Student: The target is an ArsR/SmtB family transcription factor from Microbacterium: MPGFVPTPLGENVEAAIDILGNRIRVAILGYLQAHGPALRGEIATALGLVPGTVSSQLGVLLDAGVITTDPPAEQIRPGSRVRYVAVPERIDHLYLTLGQALGVTVDR

The starting antibody Fv is: VH: EVQLVESGGGLVQPGGSLRLSCAASGYTFPTDIIHWVRQAPGKGLEWIGGISPTFRFTIFSPKFKGRFTISADTSKNTAYLQMNSLRAEDTAVYYCARGNSYYGFYYWGQGTLVTVSS VL: DIQMTQSPSSLSASVGDRVTITCRASSSNVNNYVHWYQQKPGKAPKLLIYSNSNLASGVPSRFSGSRSGTDFTLTISSLQPEDFATYYCQQRYLPGSVYTFGQGTKVEIK

The two are predicted to dock like this:
């Protein structure tokens, strides 16, 4: 089959595919939404993941705006106990954006 | 210093339109939403909607979707509330606020009054 | 949709009293992202408590938030003269991104 590169789908559709199309990212988001703010170690233990993998994935999720931290990033110091927090507005936005791209969208 | 300043309020006739501005300054978190909240005289707070300038999406109360729209100009660090087909019951102080669902609305402007009257 | 029913609508209390204000969610499918605001006449609201129990910056420790089931409670452990205000709870509807405020509780100092 010849190589095909589809036309770019727009920033938010591409973000939805990248974040919601990854098993580990969805598992982390689902965990945080179900259990509330959590330390990296708690996420790793709950999901049976290596801590380095969780750290890497949390970085991607932070950059996409689907999670944030408590305390806020500018207040983090060495020794801080950082909890990761789901951002439902952005998660819902990516979910609905993917639905709209598929033609399955309900206005909210 | 973090500051939100609303502007554009005033007297408008029923059926008219008005655009409010919310100029933001200071540091913002990537997940922050700029929200619009109104308060009719002697009444409670009513959320209208908000915008994420960073991720370029809006959220709306179903009550206001269609008549009101929200936009932002990131080069000016400003959010806008466009209000169309105004009615007397839209008379209120309009606030902008900054925050998200976890941290709440932790910064508020001082509000701008919109009066819809003939 | 989840609704927040705030009670009481108003109350009068003396300086030093313990005051409680309750917001009840209409559904058990509610998270801890319930916030409390204080508003004084002619002023913008001020965040007191975020996500049920976290004290916002600069807020006195006499303010606290707690939850029992679908009931969220703001407590002022010892009412001060400056606490004369209207208090609002706020919740984001889940799923979705629709915010709602309770109707408010006016606290008057006797």
């Amino acid at each position: 089959m010849p190589g095909f590169v589809p036309t770019p789908l727009g920033e938010n559709v591409e973000a939805a595919i990248d974040i919601l199309g990854n098993r580990i990212r969805v598992a982390i988001l689902g965990y945080l939404q179900a259990h509330g703010p959590a330390l990296r170690g708690e996420i790793a233990t709950a999901l049976g993941l290596v801590p380095g993998t969780v750290s890497s994935q949390l970085g991607v999720l932070l950059d996409a705006g689907v999670i944030t931290t408590d305390p806020p990033a500018e207040q983090i110091r060495p020794g801080s106990r950082v909890r990761y927090v789901a951002v439902p507005e952005r998660i819902d936005h990516l979910y609905l954006t993917l639905g709209q791209a598929l033609g399955v969208t309900v206005d909210r | 210093e973090v500051q939100l300043v609303e502007s554009g309020g005033g007297l408008v006739q029923p059926g008219g339109s008005l655009r409010l501005s919310c100029a933001a300054s200071g540091y913002t978190f990537p997940t922050d939403i700029i929200h619009w909240v109104r308060q009719a005289p002697g009444k409670g707070l009513e959320w209208i909607g908000g915008i994420s300038p960073t991720f370029r999406f809006t959220i709306f109360s179903p009550k206001f979707k269609g008549r009101f729209t929200i936009s932002a100009d990131t080069s000016k660090n400003t959010a806008y509330l466009q209000m169309n087909s105004l009615r007397a019951e839209d008379t209120a102080v309009y606030y902008c606020a900054r925050g998200n669902s976890y941290y709440g609305f932790y910064y508020w402007g001082q509000g701008t009054l919109v009066t819809v009257s003939s | 949709d989840i609704q927040m029913t705030q009670s009481p609508s108003s109350l009068s209390a003396s300086v030093g009293d313990r005051v409680t204000i309750t917001c009840r969610a209409s559904s058990s499918n509610v998270n801890n992202y319930v916030h409390w605001y204080q508003q004084k006449p002619g002023k913008a609201p001020k965040l007191l408590i975020y996500s049920n129990s976290n004290l916002a910056s600069g807020v006195p420790s006499r303010f606290s938030g707690s939850r029992s089931g679908t009931d969220f409670t703001l407590t002022i452990s010892s009412l001060q003269p400056e606490d004369f205000a209207t208090y609002y709870c706020q919740q984001r509807y889940l799923p979705g991104s629709v915010y709602t405020f309770g109707q408010g509780t006016k606290v008057e100092i006797k």

Where do they meet?

Tutor: Numbering runs sequentially along each chain, and I mark antibody residues as heavy or light; all others are the target's. Heavy Tyr102 and Tyr103 gather around Asp70, heavy Phe55 covers Ala64 and Gly65, and both chains converge on the helical stretch from Pro88 to His93. Every structure and binding effect here is a computational prediction, not a measurement.

Student: What do heavy F57Y and heavy N100G do together?

Tutor: They are predicted to strengthen binding. Heavy Tyr57 lies against Glu89, Arg90 and His93 as phenylalanine does, and adds a hydrogen bond to the Arg90 backbone. Heavy position 100 only grazes Glu89 either way, while heavy Ser101 gains contact with Pro88. The new hydroxyl plausibly helps, though neither mutation is seen alone. Both enter the working design.

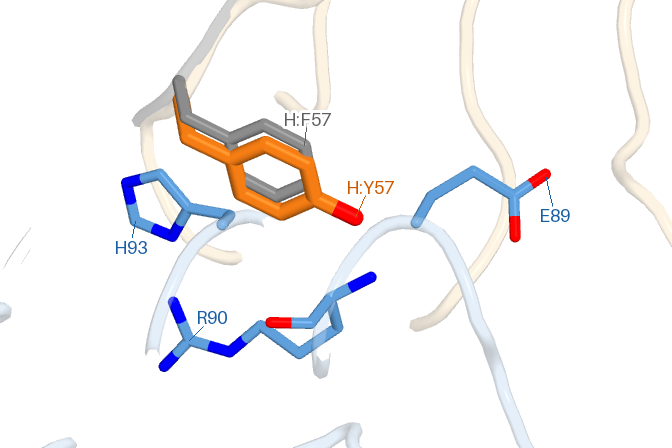
Heavy F57Y beside target Glu89, Arg90 and His93, with the old side chain gray, the new one orange and target residues blue. Throughout, dashed lines are the polar contacts of just the one model drawn; the description keeps to bonds found in a majority of the models.

Student: And light Y99R?

Tutor: Predicted binding is reduced. The tyrosine's hydrogen bond to Glu89 becomes a salt bridge, but light Arg92 loses its contact with that glutamate. Perhaps two nearby arginines interfere with each other. Light Tyr99 stays.

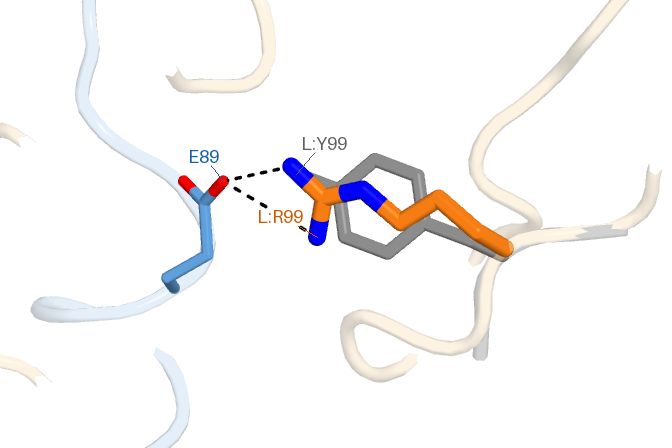
Light Y99R with target Glu89.

Student: What about heavy Y103M?

Tutor: It is predicted to be deleterious. Heavy Tyr103 hydrogen-bonds to Asp70 and the Thr69 backbone while resting against Asp70 and Pro72. Methionine, flexible and without a hydroxyl, makes no lasting contact, so the tyrosine remains.

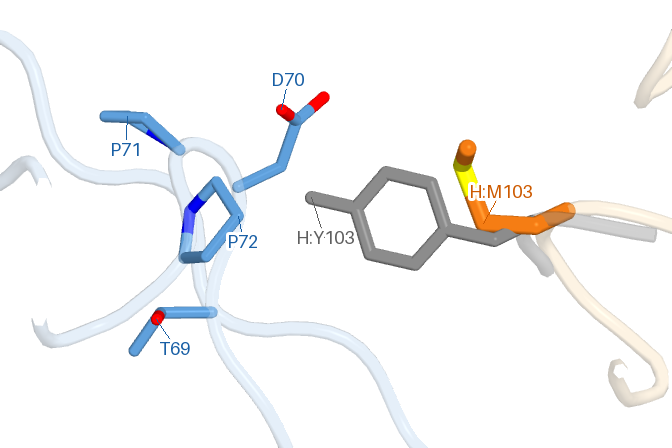
Heavy Y103M near target Thr69, Asp70, Pro71 and Pro72.

Student: Suppose the mutant has heavy Y103F and light S97W?

Tutor: Predicted affinity is much lower. Phenylalanine preserves the packing against Asp70 and Pro72 but gives up the hydrogen bonds. Light Trp97 packs against and hydrogen-bonds to target Asp92, which serine only brushes. I suspect the missing hydroxyl, though the bulky tryptophan could also cost something. Neither is kept.

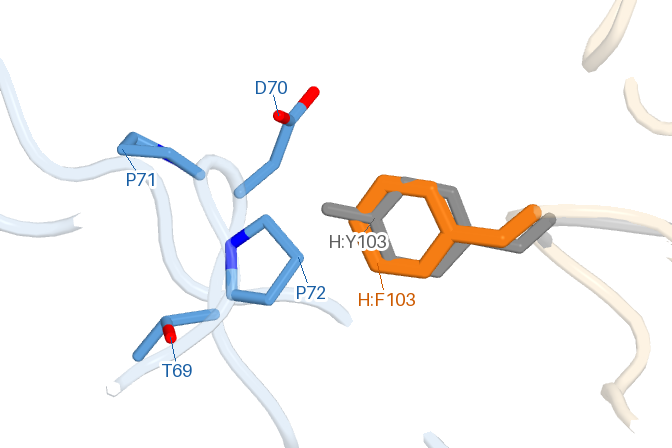
Heavy Y103F near target Thr69, Asp70, Pro71 and Pro72.

Student: How does heavy Y102W fare?

Tutor: It is predicted to be about neutral. Tryptophan covers Pro37, Asp70 and Val85 as tyrosine does, without the hydrogen bond to Asp70, and light Ser97 settles against Glu89. Broad aromatic packing may matter more here than the hydroxyl. The working design keeps heavy Tyr102.

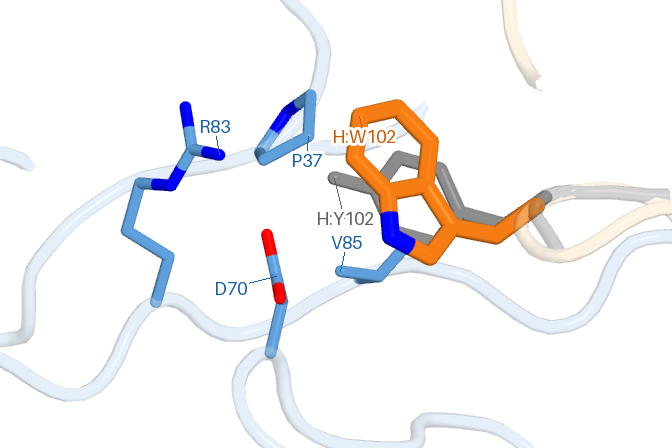
Heavy Y102W among target Pro37, Asp70, Arg83 and Val85.

Student: And heavy Y102H with light Y99V?

Tutor: That pair is predicted to weaken binding and is left out. The smaller histidine still hydrogen-bonds to Asp70 and touches Val85, but no longer reaches Pro37. Valine loses the hydrogen bond to Glu89. Light Arg92 trades Pro88 for a salt bridge with Glu89, and light Tyr33 and Leu94 meet Pro88, apparently without compensating. Either mutation could be responsible.

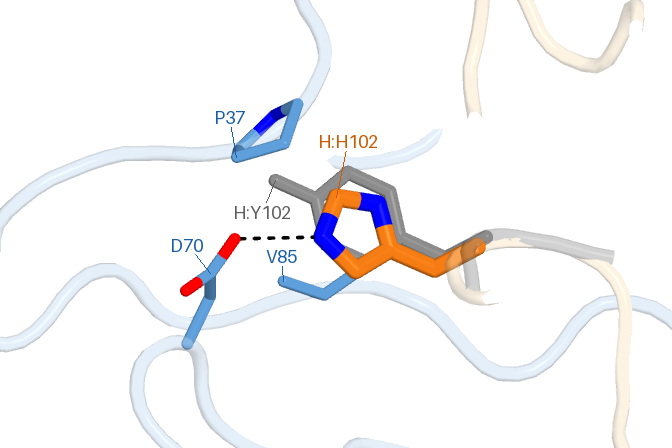
Heavy Y102H with target Pro37, Asp70 and Val85.

Student: What happens with heavy T31Q and heavy F55M?

Tutor: They are predicted to impair binding, so neither stays. Heavy Thr31 in CDR-H1 nestles against Gly65 and Val87, whereas the longer glutamine finds no stable partner. Methionine in CDR-H2 retains Ala64 and Arg90 but also lets go of Gly65. Glycine leaves its backbone exposed, which may suit a compact side chain or flat ring.

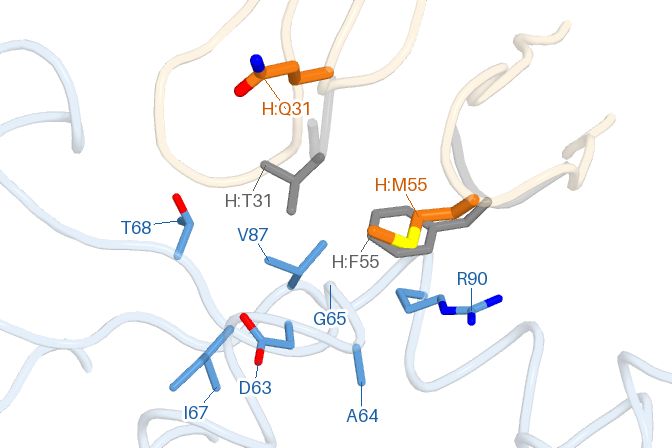
Heavy F55M and T31Q near target Asp63, Ala64, Gly65, Val87 and Arg90.

Student: What of heavy Y57R with heavy Y103Q?

Tutor: Predicted binding is sharply reduced, and the mutant cannot be placed reliably on the target, so its contacts are unknown. It removes the rings that pack and hydrogen-bond around Arg90 and Asp70, and arginine might also be repelled by Arg90. Both tyrosines stay.

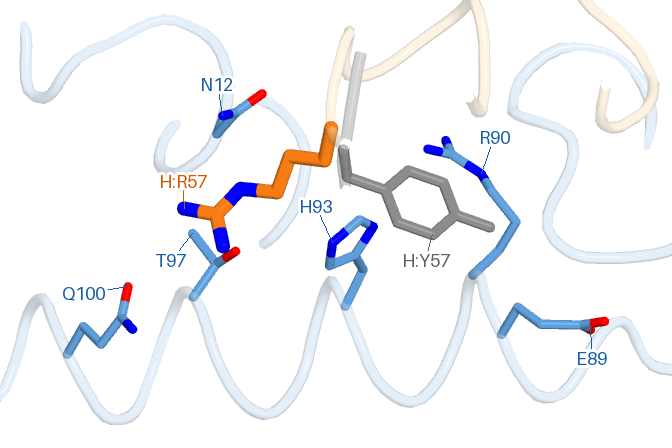
Heavy Y57R with target residues including Glu89, Arg90 and His93.

Student: And heavy S101K with heavy Y102K?

Tutor: These are predicted to be strongly deleterious, again with no trustworthy binding arrangement. In the working design, heavy Ser101 sits against Pro88 with its backbone bonded to Glu89, and heavy Tyr102 covers Pro37 and Val85. Long, charged lysines probably suit those nonpolar surfaces poorly, despite the acids nearby. Neither is adopted.

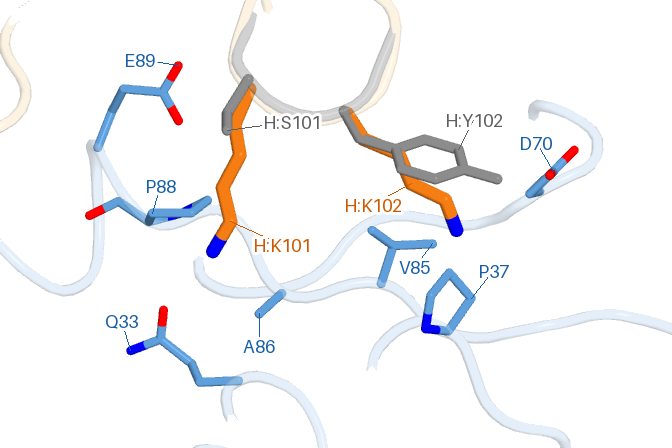
Heavy S101K and Y102K, laid onto the earlier design's pose, near target Pro37, Asp70, Val85, Pro88 and Glu89.

Student: What does light R92Y do?

Tutor: Predicted affinity is higher. Tyrosine lies against Pro88 and Glu89 just as arginine does, while light Tyr33 gains contact with Pro88 and light Leu94 with target Asp92. Aromatic rings pair well with proline, and this one may help its neighbours settle. It joins the working design.

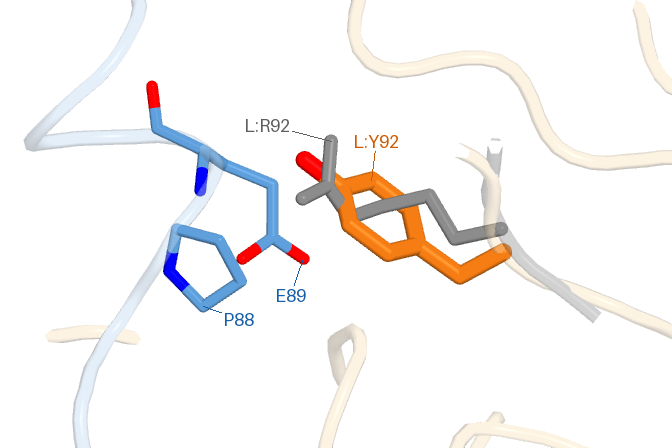
Light R92Y beside target Pro88 and Glu89.

Student: How about heavy P30K and heavy S101A?

Tutor: Together they are predicted to improve binding. Proline has no lasting contact, but heavy Lys30 forms a salt bridge with Asp63 and hydrogen-bonds to its backbone. Alanine gives up serine's side-chain hydrogen bond to Glu89, yet retains the backbone bond and the packing against Pro88, which light Leu94 now touches too. The lysine is an appealing explanation, but its share isn't isolated. Both are carried forward.

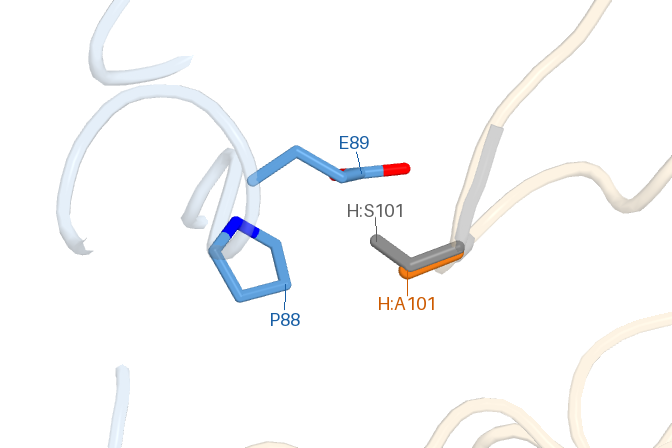
Heavy S101A beside target Pro88 and Glu89.

Student: What about heavy G100D with light G96L?

Tutor: They are predicted to weaken binding greatly and are dropped. Both positions only skim the target before and after, so their own contacts explain little. Elsewhere, heavy Thr31 leaves Gly65 and Val87, and heavy Tyr57 leaves Glu89, though heavy Lys30 meets Pro72, and heavy Ile59 and light Tyr99 pack against Glu89. Replacing glycines may reshape the loops, and aspartate may repel Glu89.

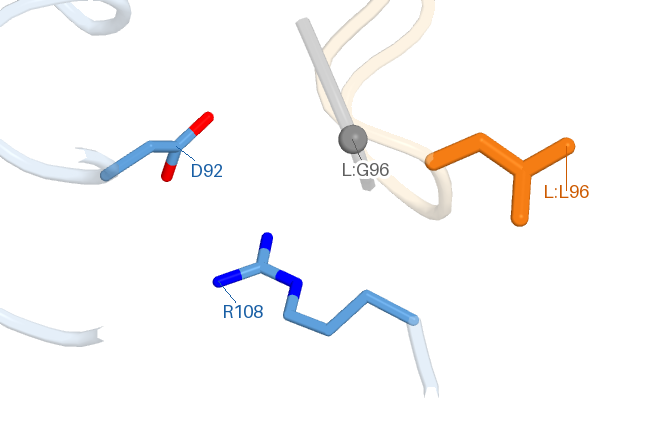
Light G96L near target Asp92 and Arg108.

Student: And heavy K30E with heavy I33T?

Tutor: Predicted affinity is far lower. Glutamate loses the bonds to Asp63, whose charge it shares, and threonine loses isoleucine's packing against Glu89. Heavy Tyr57 and Lys65 also lose their hydrogen bonds to the Arg90 and Arg108 backbones, and light Leu94 leaves Pro88, while heavy Arg56 gains a backbone bond to Asn12. Charge repulsion and lost packing could both contribute. The working design stands.

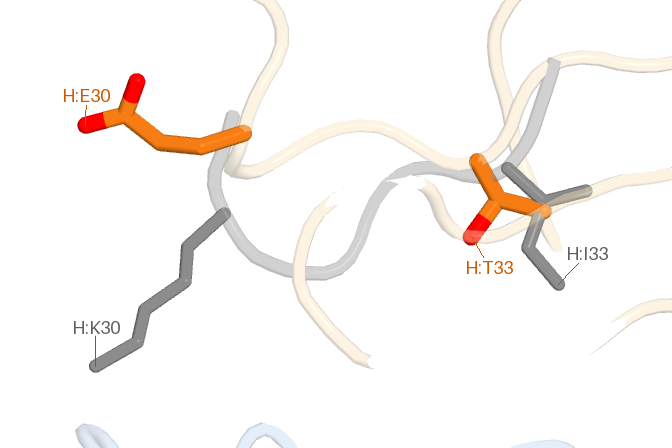
Heavy K30E and I33T, with the old binder laid onto the new pose and no target residue near enough to draw.

Student: What do heavy F55W and heavy Y102G do?

Tutor: They are predicted to impair binding severely. Tryptophan retains Ala64, Gly65 and Arg90 and reaches Asp63, but the backbone hydrogen bond to Asn12 disappears. Glycine gives up the tyrosine's hold on Pro37, Asp70 and Val85. Heavy Tyr103 also abandons Thr69 and Asp70 for Thr68, while light Tyr50 bonds to Asp70 and light Tyr33 to Gln33. The missing ring may have supported its neighbour, though the tryptophan could share the blame. Neither is retained.

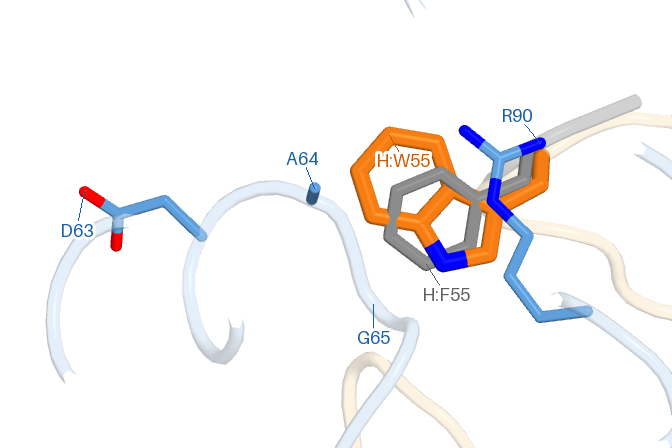
Heavy F55W with target Asp63, Ala64, Gly65 and Arg90.

Student: And heavy F29Y with heavy R56G?

Tutor: Predicted binding is essentially unchanged. Tyrosine keeps the packing against Glu74, adds a hydrogen bond to it and reaches Pro72, while glycine forfeits the arginine's salt bridge with Glu11. The effects may cancel, or both may be small. The working design stays as it is.

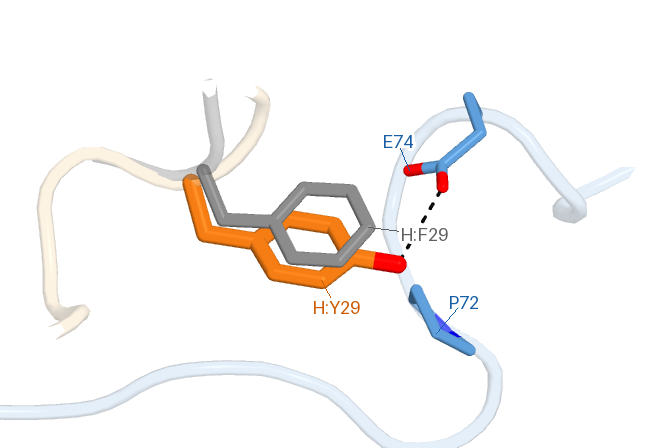
Heavy F29Y beside target Pro72 and Glu74.

Student: Which design comes out best overall?

Tutor: The one with heavy P30K, F57Y, N100G and S101A plus light R92Y. Its predicted binding is much improved over the start, and its interface is modelled with confidence: VH: EVQLVESGGGLVQPGGSLRLSCAASGYTFKTDIIHWVRQAPGKGLEWIGGISPTFRYTIFSPKFKGRFTISADTSKNTAYLQMNSLRAEDTAVYYCARGGAYYGFYYWGQGTLVTVSS VL: DIQMTQSPSSLSASVGDRVTITCRASSSNVNNYVHWYQQKPGKAPKLLIYSNSNLASGVPSRFSGSRSGTDFTLTISSLQPEDFATYYCQQYYLPGSVYTFGQGTKVEIK

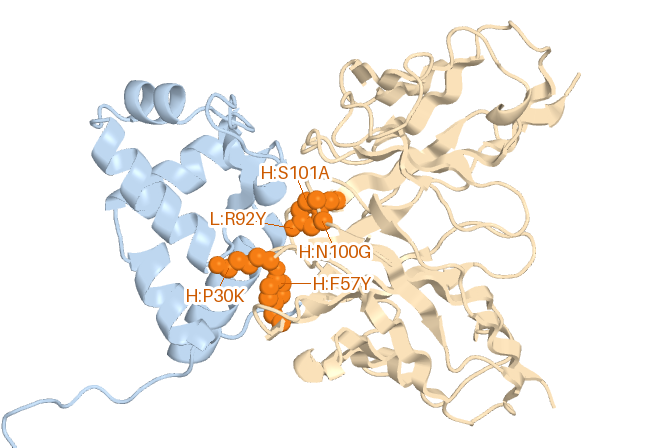
The final complex, with the target pale blue, the binder pale orange and side chains differing from the start as orange spheres.

Student: So what does this target want from a binder?

Tutor: The predictions favor aromatic rings with well-placed hydrogen bonds. Around Asp70, that means tyrosine at heavy 103 and a large ring, tyrosine or tryptophan, at heavy 102. Along Pro88 to His93, it means tyrosines at heavy 57, light 92 and light 99, with small residues at heavy 100 and 101. Near Asp63 and Gly65, they favor heavy Lys30, Thr31 and Phe55, although these preferences, like several others, rest on paired mutations.

They disfavor stripping the rings from CDR-H3, placing acids near Asp63 or Glu89, and filling both glycine positions, heavy 100 and light 96. Positive charge is no general remedy either: lysine appears to suit Asp63, but around Glu89 tyrosine is predicted to bind better than arginine.